# Fitting an antibody to a greasy patch with a charged rim

How do you cover a hydrophobic patch whose rim carries both positive and negative charges? This site on a Sediminispirochaeta response regulator receiver protein poses that problem, with alanine, leucine and aromatic side chains lying beside arginines and glutamates.

Target sequence: MQTFILVEPNELFRLGLTLLFRSVGCEVFPVSSGGAAVALMYSREFYDGILMNSNLRTGVNAADAVSMIRSFSQVPILLFDATFHVRPYDSFCCESMPF

Starting antibody Fv: VH: QVQLQQSGAELVKPGASVKLSCKASGYTSTRRYMYWVKQRPGQGLEWIGEINIDTGGTNFNEKFKSKATLTVDKSSSTAYMQLSSLTSEDSAVYYCTRGTFLSYWGQGTLVTVSA VL: DIQMTQSPASLSVSVGETVTITCRASENLYDEVAWYQQKQGKSPQLLVYAGDNLADGVPSRFSGSGSGTQYSLKINSLQSEDFGSYYCQHDDRLLMTFGGGTKLEIK

Co-folded model of the target and the binder:
């Protein structure tokens, strides 16, 4: 079973994505901010990847969150945007960042 | 869901040792650690240490480094904590816990050291 | 080592009131703070992780906040089932530290 951090500010979309990934057998840790994602990455536990909305409007933005995580980890990070949100079943592949 | 089942209460004499168990079920994740926590009667929570389920590697609160020994049996999904040279200060409930931010807890094992 | 001071140590309040519990640290905790509820005779249960994220199944009357050296747990419109003890926790990847606890008693 793979384990992911999900960074999504929108509460309904965060819940929907969480339920979707759990339904396919993934463990998901949903957070609403880039700062919370950094905090989870500083924990002792292991994560297989991070799913991050590229548009984080409050707190630490996506670019800064990625930079902070990369200072100490090579964990795979997948960025997604609003287009991904409107077509969840045909847009799971993210061309912006390799996994 | 992940469940942690701990062994039953122990009544032991000072100077003895005790071995507590924590059996995990329903957990198939790559999550690596089991944590152990002490709570004396009417008091707060105190971290004892942790064991990597996959490698057997351990890390301890310095206070417990000579008191506690952690092991794991992967074939039975069971973690163990041995407490040595027991004194009345070791009388407590001992929890096993697992997951990021300790999201899964065992029911606790009461250890009573009777003088 | 990081020192965590939790306040108040105990609190007696009525159902329907709002409660705030505070955890102060000797150093910046970088939002690596969790909050736990422990009802009498039961194991602790996670309420909040990473400063302000509610754990699954936790009622929305609970909320976490704070940054830097000070973090708070707020309980809006207290219910009778909310009595018990509350603990903050920090993990600096070397040492896991719990606050001293807050005992919440219903008047």
């Amino acid at each position: 079973m793979q384990t992911f951090i999900l960074v999504e500010p929108n509460e309904l979309f965060r819940l929907g994505l969480t339920l979707l990934f759990r339904s396919v057998g993934c463990e998901v840790f949903p957070v609403s901010s880039g700062g919370a994602a950094v905090a989870l990455m500083y924990s002792r536990e292991f994560y297989d990847g991070i799913l991050m909305n590229s548009n984080l409007r409050t707190g630490v933005n996506a670019a800064d969150a990625v930079s902070m995580i990369r200072s100490f980890s090579q964990v795979p990070i997948l960025l997604f945007d609003a287009t991904f949100h409107v077509r969840p079943y045909d847009s799971f592949c993210c061309e912006s960042m390799p996994f | 869901q992940v469940q942690l089942q701990q062994s039953g209460a122990e009544l032991v004499k000072p100077g003895a040792s005790v071995k507590l168990s924590c059996k995990a079920s329903g957990y198939t994740s790559t999550r690596r650690y089991m944590y152990w926590v002490k709570q004396r009667p009417g008091q707060g929570l105190e971290w004892i240490g942790e064991i990597n389920i996959d490698t057997g590697g351990t890390n301890f609160n310095e206070k417990f480094k000579s008191k506690a020994t952690l092991t794991v049996d992967k074939s039975s999904s069971t973690a163990y904590m041995q407490l040595s040279s027991l004194t009345s200060e070791d009388s407590a409930v001992y929890y096993c816990t697992r997951g990021t931010f300790l999201s899964y807890w065992g029911q606790g094992t009461l250890v009573t050291v009777s003088a | 080592d990081i020192q965590m001071t939790q306040s108040p140590a105990s609190l007696s309040v009525s159902v329907g009131e709002t409660v705030t519990i505070t955890c102060r640290a000797s150093e910046n905790l970088y939002d690596e703070v969790a909050w736990y509820q422990q009802k009498q005779g039961k194991s602790p249960q996670l309420l909040v992780y990473a400063g302000d994220n509610l754990a699954d199944g936790v009622p929305s009357r609970f909320s976490g906040s704070g940054s830097g050296t000070q973090y708070s747990l707020k309980i809006n419109s207290l219910q009778s089932e909310d009595f018990g003890s509350y603990y903050c926790q920090h993990d600096d990847r070397l040492l896991m530290t719990f606050g001293g606890g807050t005992k919440l008693e219903i008047k």

Antibody residues are tagged HC (heavy chain) or LC (light chain) and numbered sequentially along each chain; untagged residues are the target's. All structures and effects on binding here are a computer model's predictions, not measurements.

## 1. What does LC M96S do?

LC Met96, in CDR-L3, only grazes Arg44. With serine there, the variant ranks worse than the starting sequence and is dropped. The model cannot place it confidently, and so faint a contact does not explain the loss.

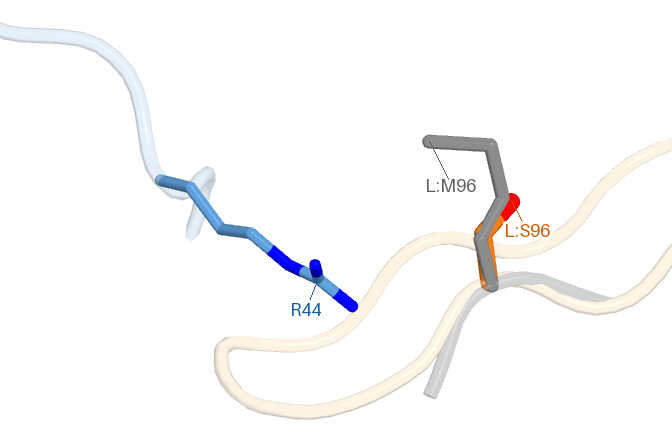
LC M96S near Arg44, overlaid on the earlier pose, with the old side chain gray, the new one orange and the target blue. Dashes in these pictures mark polar contacts in a single prediction; some don't hold up in repeat predictions, and the text doesn't count them.

## 2. How does HC F101H + LC R93S + LC L94F fare?

HC Phe101 rests on Leu40, LC Arg93 lies against Tyr42 and hydrogen-bonds to its backbone, and the LC Leu94 backbone bonds to Arg44. Predicted affinity falls, and no reliable pose emerges. Disturbing the Leu40 packing may contribute, but the swaps cannot be separated.

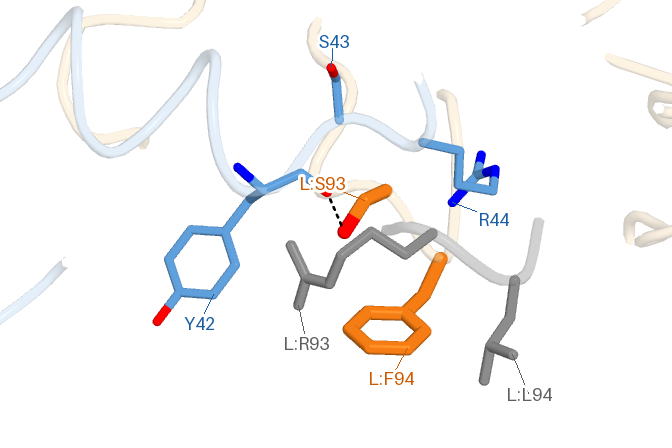
LC R93S + LC L94F with Tyr42, Ser43 and Arg44.

## 3. What comes of HC S29F + LC L94Y?

HC Ser29 brushes Glu27, while LC Leu94 holds Arg44 through its backbone. The pair is predicted to be deleterious. With the variant's placement uncertain, the contacts offer no explanation.

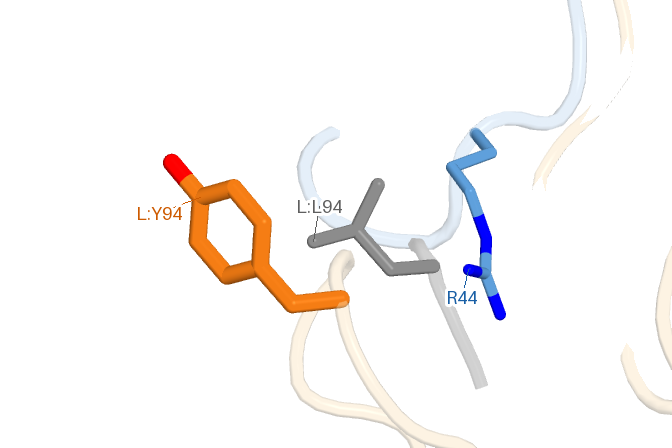
LC L94Y beside Arg44.

## 4. What happens with LC N53F?

LC Asn53, in CDR-L2, touches Val31 and hydrogen-bonds to the Ser32 backbone. The variant is less likely to bind, by the model, and has no dependable pose. Phenylalanine's side chain cannot make that bond, which probably accounts for the cost.

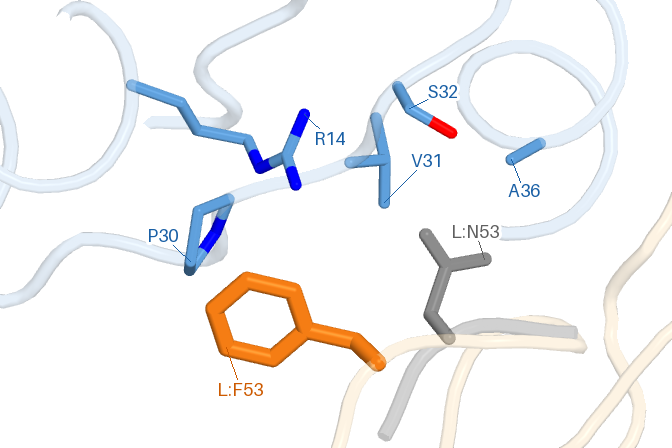
LC N53F with Pro30, Val31, Ser32 and Ala36.

## 5. Does LC E32A change anything?

LC Glu32, in CDR-L1, lies against Ala39 and Tyr42. Predicted affinity rises, and this variant becomes the parent sequence. Alanine keeps the Ala39 contact, while LC Tyr30 now reaches Tyr42. The likely gain is that a carboxylate no longer gives up water to sit on a nonpolar surface.

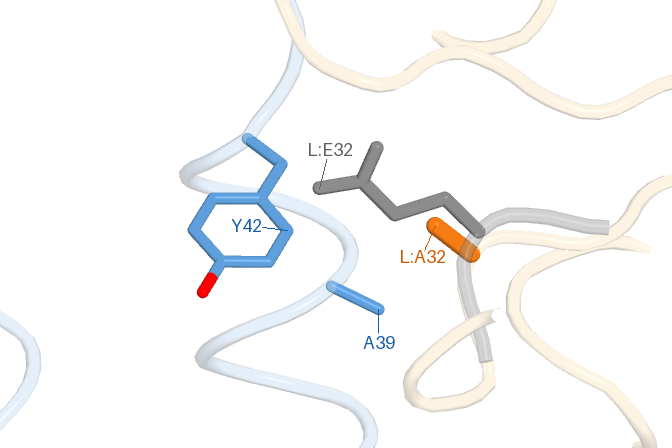
LC E32A with Ala39 and Tyr42.

## 6. Where does HC Y35H + LC R93G lead?

HC Tyr35 hydrogen-bonds to Glu45; LC Arg93 touches Tyr42 and Phe72 and bonds to Arg44 and the Met41 backbone. The pair is predicted to be neutral, so the parent sequence stays. The histidine finds no steady partner, but the glycine keeps the backbone bond to Arg44, suggesting that neither old side chain is essential here.

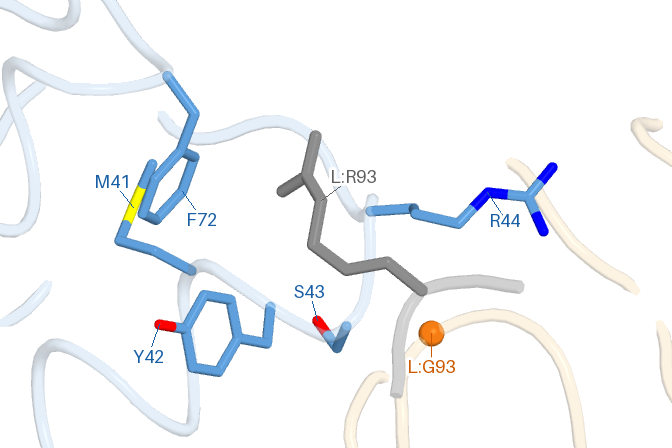
LC R93G with Met41, Tyr42, Arg44 and Phe72.

## 7. What about HC T100P + LC D31Y + LC D92H?

HC Thr100, in CDR-H3, touches Phe29 and hydrogen-bonds to Tyr47. LC Asp31 skims Gly35, Ala36 and Ala39, and LC Asp92 skims Tyr42. The variant is predicted to bind more tightly and becomes the parent sequence.

Proline covers Phe29 and Leu40, and tyrosine spreads over Gly35, Val38, Val60 and Met68. Histidine meets Tyr42 while its backbone bonds to Arg44. Trading poorly engaged charges for packing plausibly helps, though no single swap can take the credit.

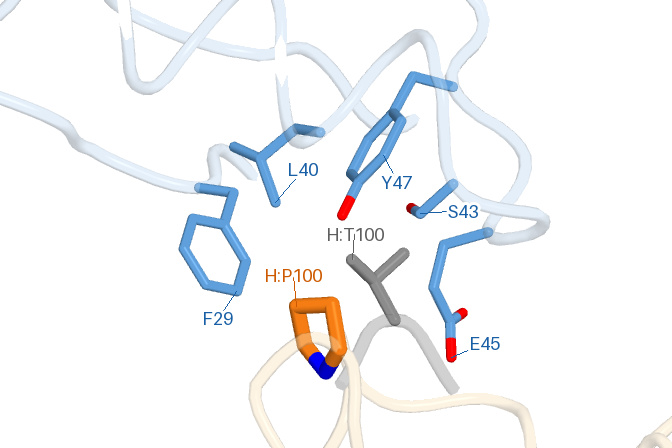
HC T100P with Phe29, Leu40, Glu45 and Tyr47.

## 8. How does HC T30M + HC F101V + LC A32L compare?

HC Thr30 touches Glu27 and Phe29, HC Phe101 covers Phe29 and Leu40, and LC Ala32 meets Ala39 and Tyr42. This variant ranks worse. The pose shifts: methionine has no lasting contact, valine misses Leu40 and leucine misses Tyr42. The new shapes seem to fit the hydrophobic patch less well.

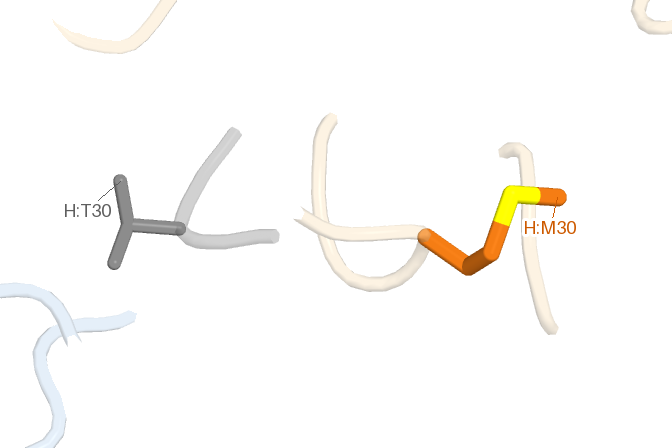
HC T30M, with the old binder overlaid on the new pose and no target residue in range.

## 9. What does HC Y35F + LC A50L do?

HC Tyr35 bonds to Glu45, and LC Ala50, in CDR-L2, sits against Ala36. Predicted affinity falls sharply, leaving no trustworthy pose. Variant 6 tolerates losing the Glu45 bond, so crowding by leucine is the likelier cause, although it is not tested alone.

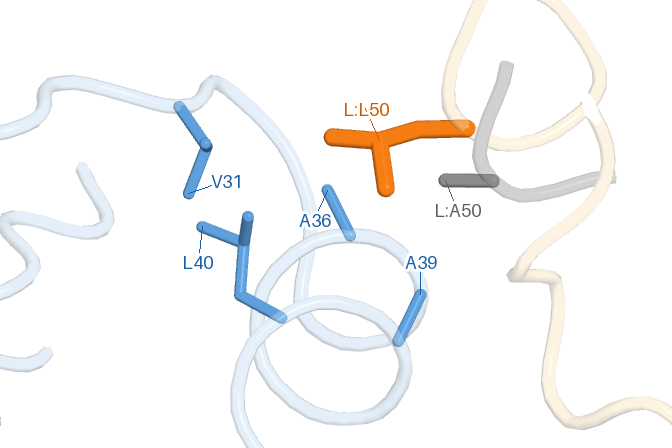
LC A50L with Val31, Ala36, Ala39 and Leu40.

## 10. What follows from HC T30K + LC A32S + LC A50V?

HC Thr30 contacts Glu27 and Phe29, LC Ala32 contacts Ala39 and Tyr42, and LC Ala50 faces Ala36. The variant is predicted to bind more weakly. Lysine gains a salt bridge to Asp48 and valine reaches Leu40, but serine hardly meets Ala39. The pose shifts, taking HC Pro100 off Leu40 and LC Tyr30 off Tyr42 and Phe72, which may outweigh the gains.

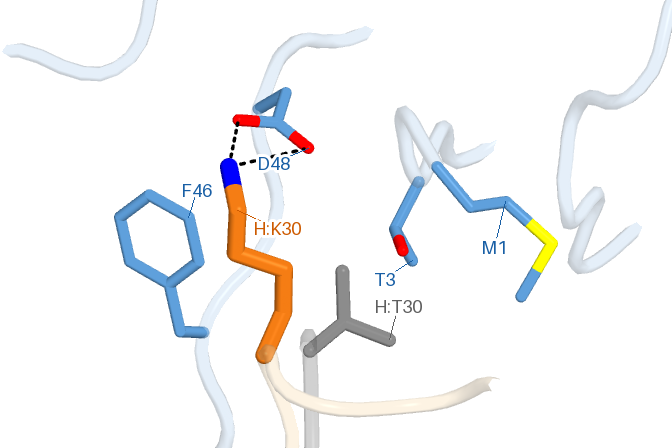
HC T30K with Met1, Thr3, Phe46 and Asp48, the old binder overlaid on the new pose.

## 11. How does HC Y33F + LC L94A fare?

HC Tyr33 leans on Glu45, and LC Leu94 now just brushes Arg44. Predicted affinity holds about level, and the parent sequence is kept. Phenylalanine contacts Arg44 and Glu45, and the alanine backbone bonds to Arg44. At HC position 33, the ring appears to matter more than the hydroxyl.

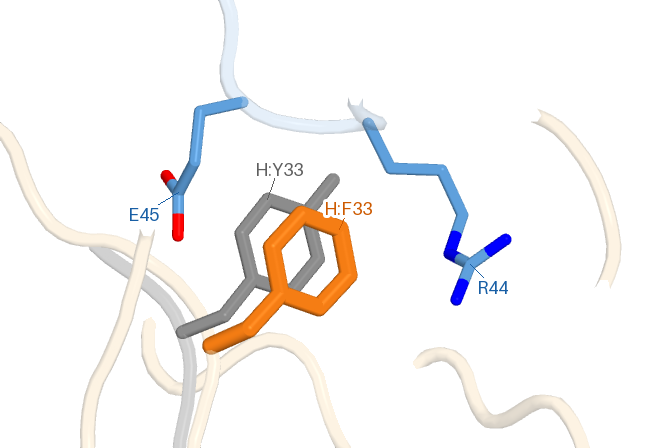
HC Y33F with Arg44 and Glu45.

## 12. What happens with LC Y31K + LC A50Y + LC H90Y?

LC Tyr31 covers Gly35, Val38, Val60 and Met68, LC Ala50 touches Ala36, and LC His90 grazes Tyr42. The variant is far less likely to bind, by the model, which cannot settle on a pose. Bulk at LC position 50 is again a suspect, though the other swaps may share the blame.

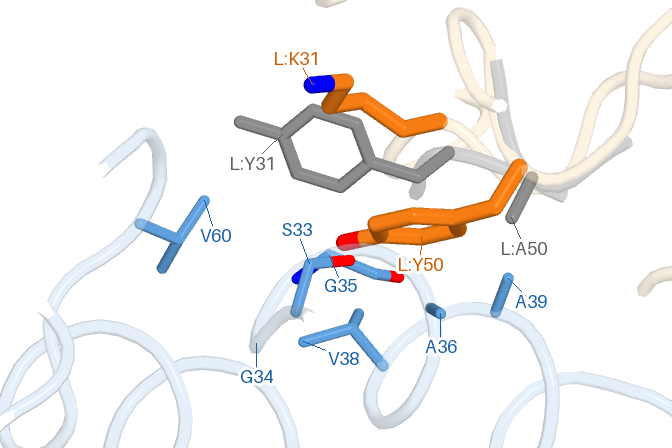
LC Y31K + LC A50Y overlaid on the earlier pose, with Gly35, Ala36, Val38 and Val60.

## 13. What comes of HC N52Y + LC L94Y?

HC Asn52, in CDR-H2, has no stable target contact, and LC Leu94 skims Arg44. The pair is predicted to be beneficial and joins the parent sequence.

The tyrosines only graze Phe46 and Arg44, so the effect may be indirect: HC Arg31 gains bonds to Asp48 and the Met1 backbone, and HC Arg32 pairs with Glu27. LC L94Y also appears in the lower-ranked variant 3, so its company evidently matters.

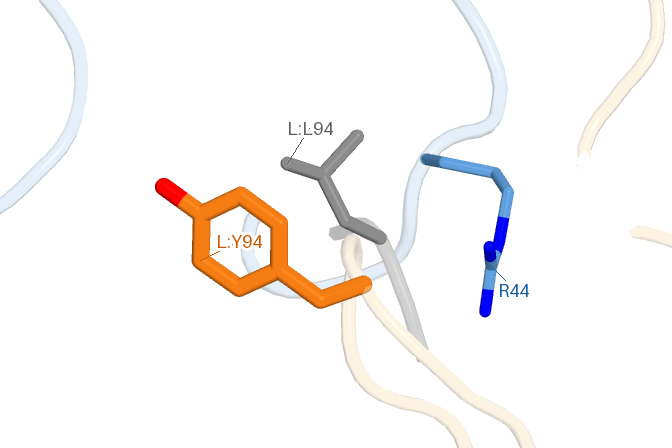
LC L94Y next to Arg44.

## 14. Where does HC D54N + HC F101Y + LC Y31D lead?

HC Asp54 has no steady partner, HC Phe101 rests on Leu40, and LC Tyr31 spans Gly35, Val38, Val60 and Met68. The variant ranks about the same and is set aside. The new tyrosine keeps Leu40, while aspartate gives up most of the LC Tyr31 contacts. Either those are dispensable or gains elsewhere, such as HC Arg32 bonding to Thr3, compensate.

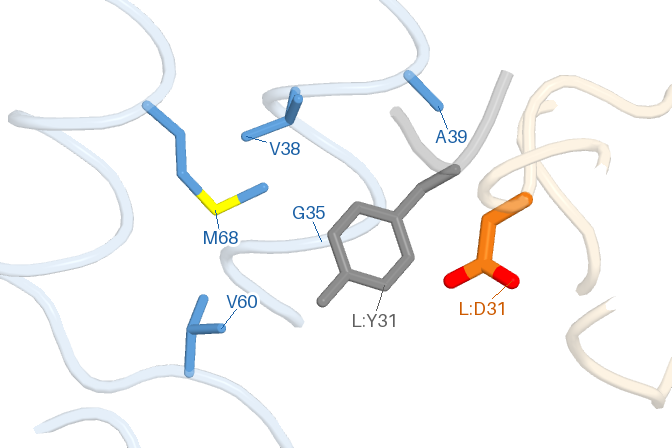
LC Y31D with Gly35, Val38, Val60 and Met68.

## 15. Does HC L102F change anything?

HC Leu102, in CDR-H3, makes no consistent target contact. The swap is predicted to be neutral and is not kept. Although neighboring HC Phe101 picks up Val31, the new ring stays unengaged, probably explaining the indifference.

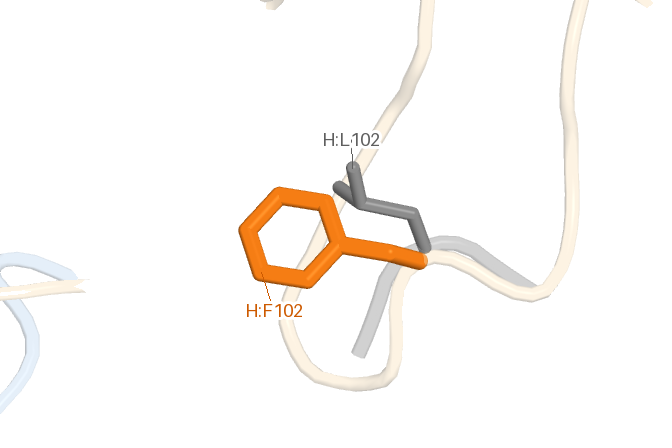
HC L102F, with no target residue near enough to draw.

## 16. What about HC Y33D + HC G99F + LC D91Y?

HC Tyr33 lies against Arg44 and Glu45, HC Gly99 grazes Glu45, and LC Asp91 touches Ser43 and forms a salt bridge with Arg44. The variant ranks far worse. Phenylalanine adds packing on Leu40, Ser43 and Glu45, but that salt bridge is gone and the new aspartate sits near the like-charged Glu45. Poorer charge pairing probably overwhelms the added contact.

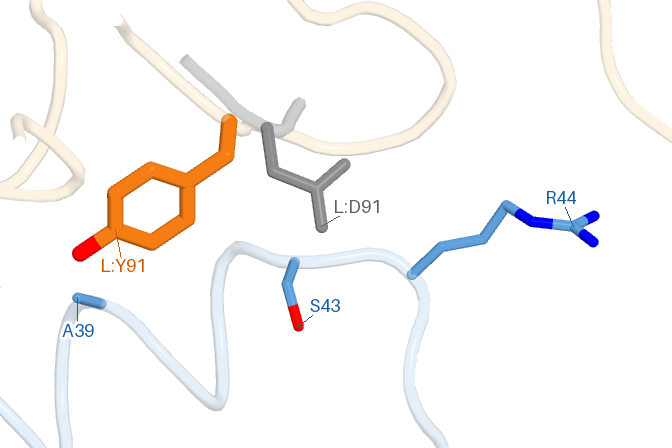
LC D91Y with Ala39, Ser43 and Arg44.

## 17. What does LC Y31E do?

LC Tyr31 still covers Gly35, Val38, Val60 and Met68. With glutamate, predicted affinity falls. The new residue bonds to the Ala36 backbone but abandons that packing, a plausible cost. Aspartate's neutral showing in variant 14 may therefore owe something to its companion swaps.

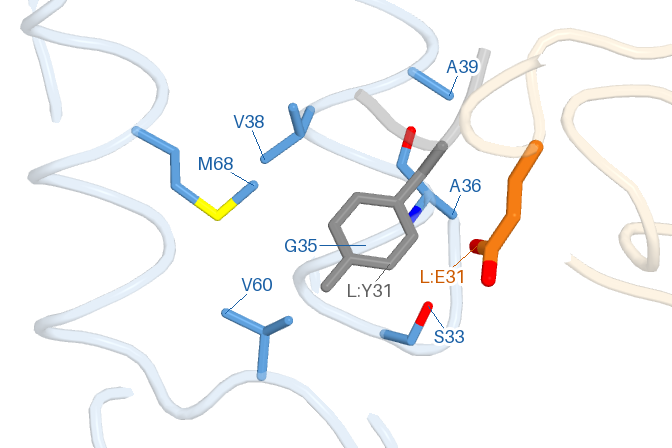
LC Y31E with Gly35, Ala36, Val38, Val60 and Met68.

## 18. How does HC S29F + LC Y30G + LC G51L compare?

HC Ser29 brushes Glu27, LC Tyr30 contacts Val38, Tyr42 and Phe72, and LC Gly51 has no steady partner. The variant ranks better and is carried forward. None of the new residues holds the target, so their contacts do not explain why. The loops may resettle: HC Arg98 pairs with Glu27, LC Tyr49 bonds to the Pro30 backbone, and LC Tyr31 trades Val38 and Val60 for Ala36.

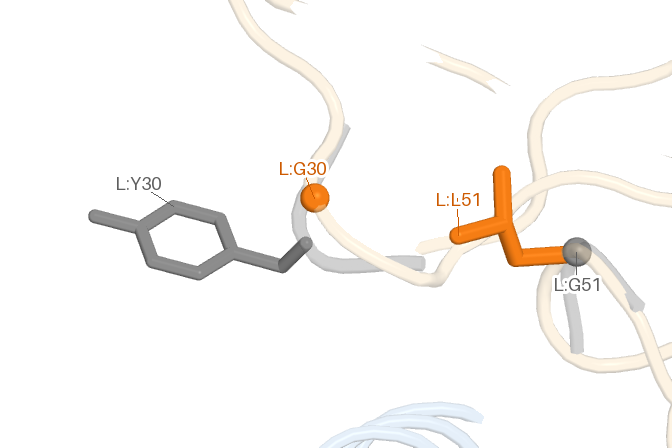
LC Y30G + LC G51L, with the old binder overlaid on the new pose and no target residue in range.

## What this target wants

Variant 18 is the best design overall, ranking far better than the start, with a confidently predicted interface. It carries HC S29F + N52Y + T100P and LC Y30G + D31Y + E32A + G51L + D92H + L94Y.

Final sequence: VH: QVQLQQSGAELVKPGASVKLSCKASGYTFTRRYMYWVKQRPGQGLEWIGEIYIDTGGTNFNEKFKSKATLTVDKSSSTAYMQLSSLTSEDSAVYYCTRGPFLSYWGQGTLVTVSA VL: DIQMTQSPASLSVSVGETVTITCRASENLGYAVAWYQQKQGKSPQLLVYALDNLADGVPSRFSGSGSGTQYSLKINSLQSEDFGSYYCQHDHRYLMTFGGGTKLEIK

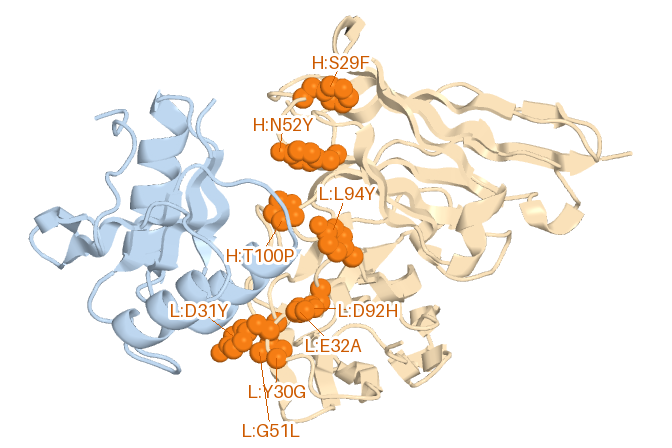
The final complex, with the target pale blue, the binder pale orange and side chains changed from the start as orange spheres.

At the center, the predictions favor rings on nonpolar surface: HC Pro100 and HC Phe101 over Phe29, Ala39 and Leu40, LC Tyr31 on Gly35 and Ala36, and LC His92 on Tyr42. Nearby they favor small side chains, with alanine at LC positions 32 and 50.

Around the rim, they favor matched charges and hydrogen bonds. HC Glu50 and LC Asp91 hold Arg44, LC Asp56 meets Arg22, and arginines at HC positions 31, 32 and 98 answer Asp48, Glu45 and Glu27. LC Tyr49 and LC Asn53 bond to the target's backbone.

Single swaps argue against glutamate at LC positions 31 and 32, phenylalanine at LC position 53 and serine at LC position 96. Combined swaps warn, less directly, against enlarging LC Ala50, uncovering Leu40, removing an acidic partner of Arg44 or placing an acid beside Glu45.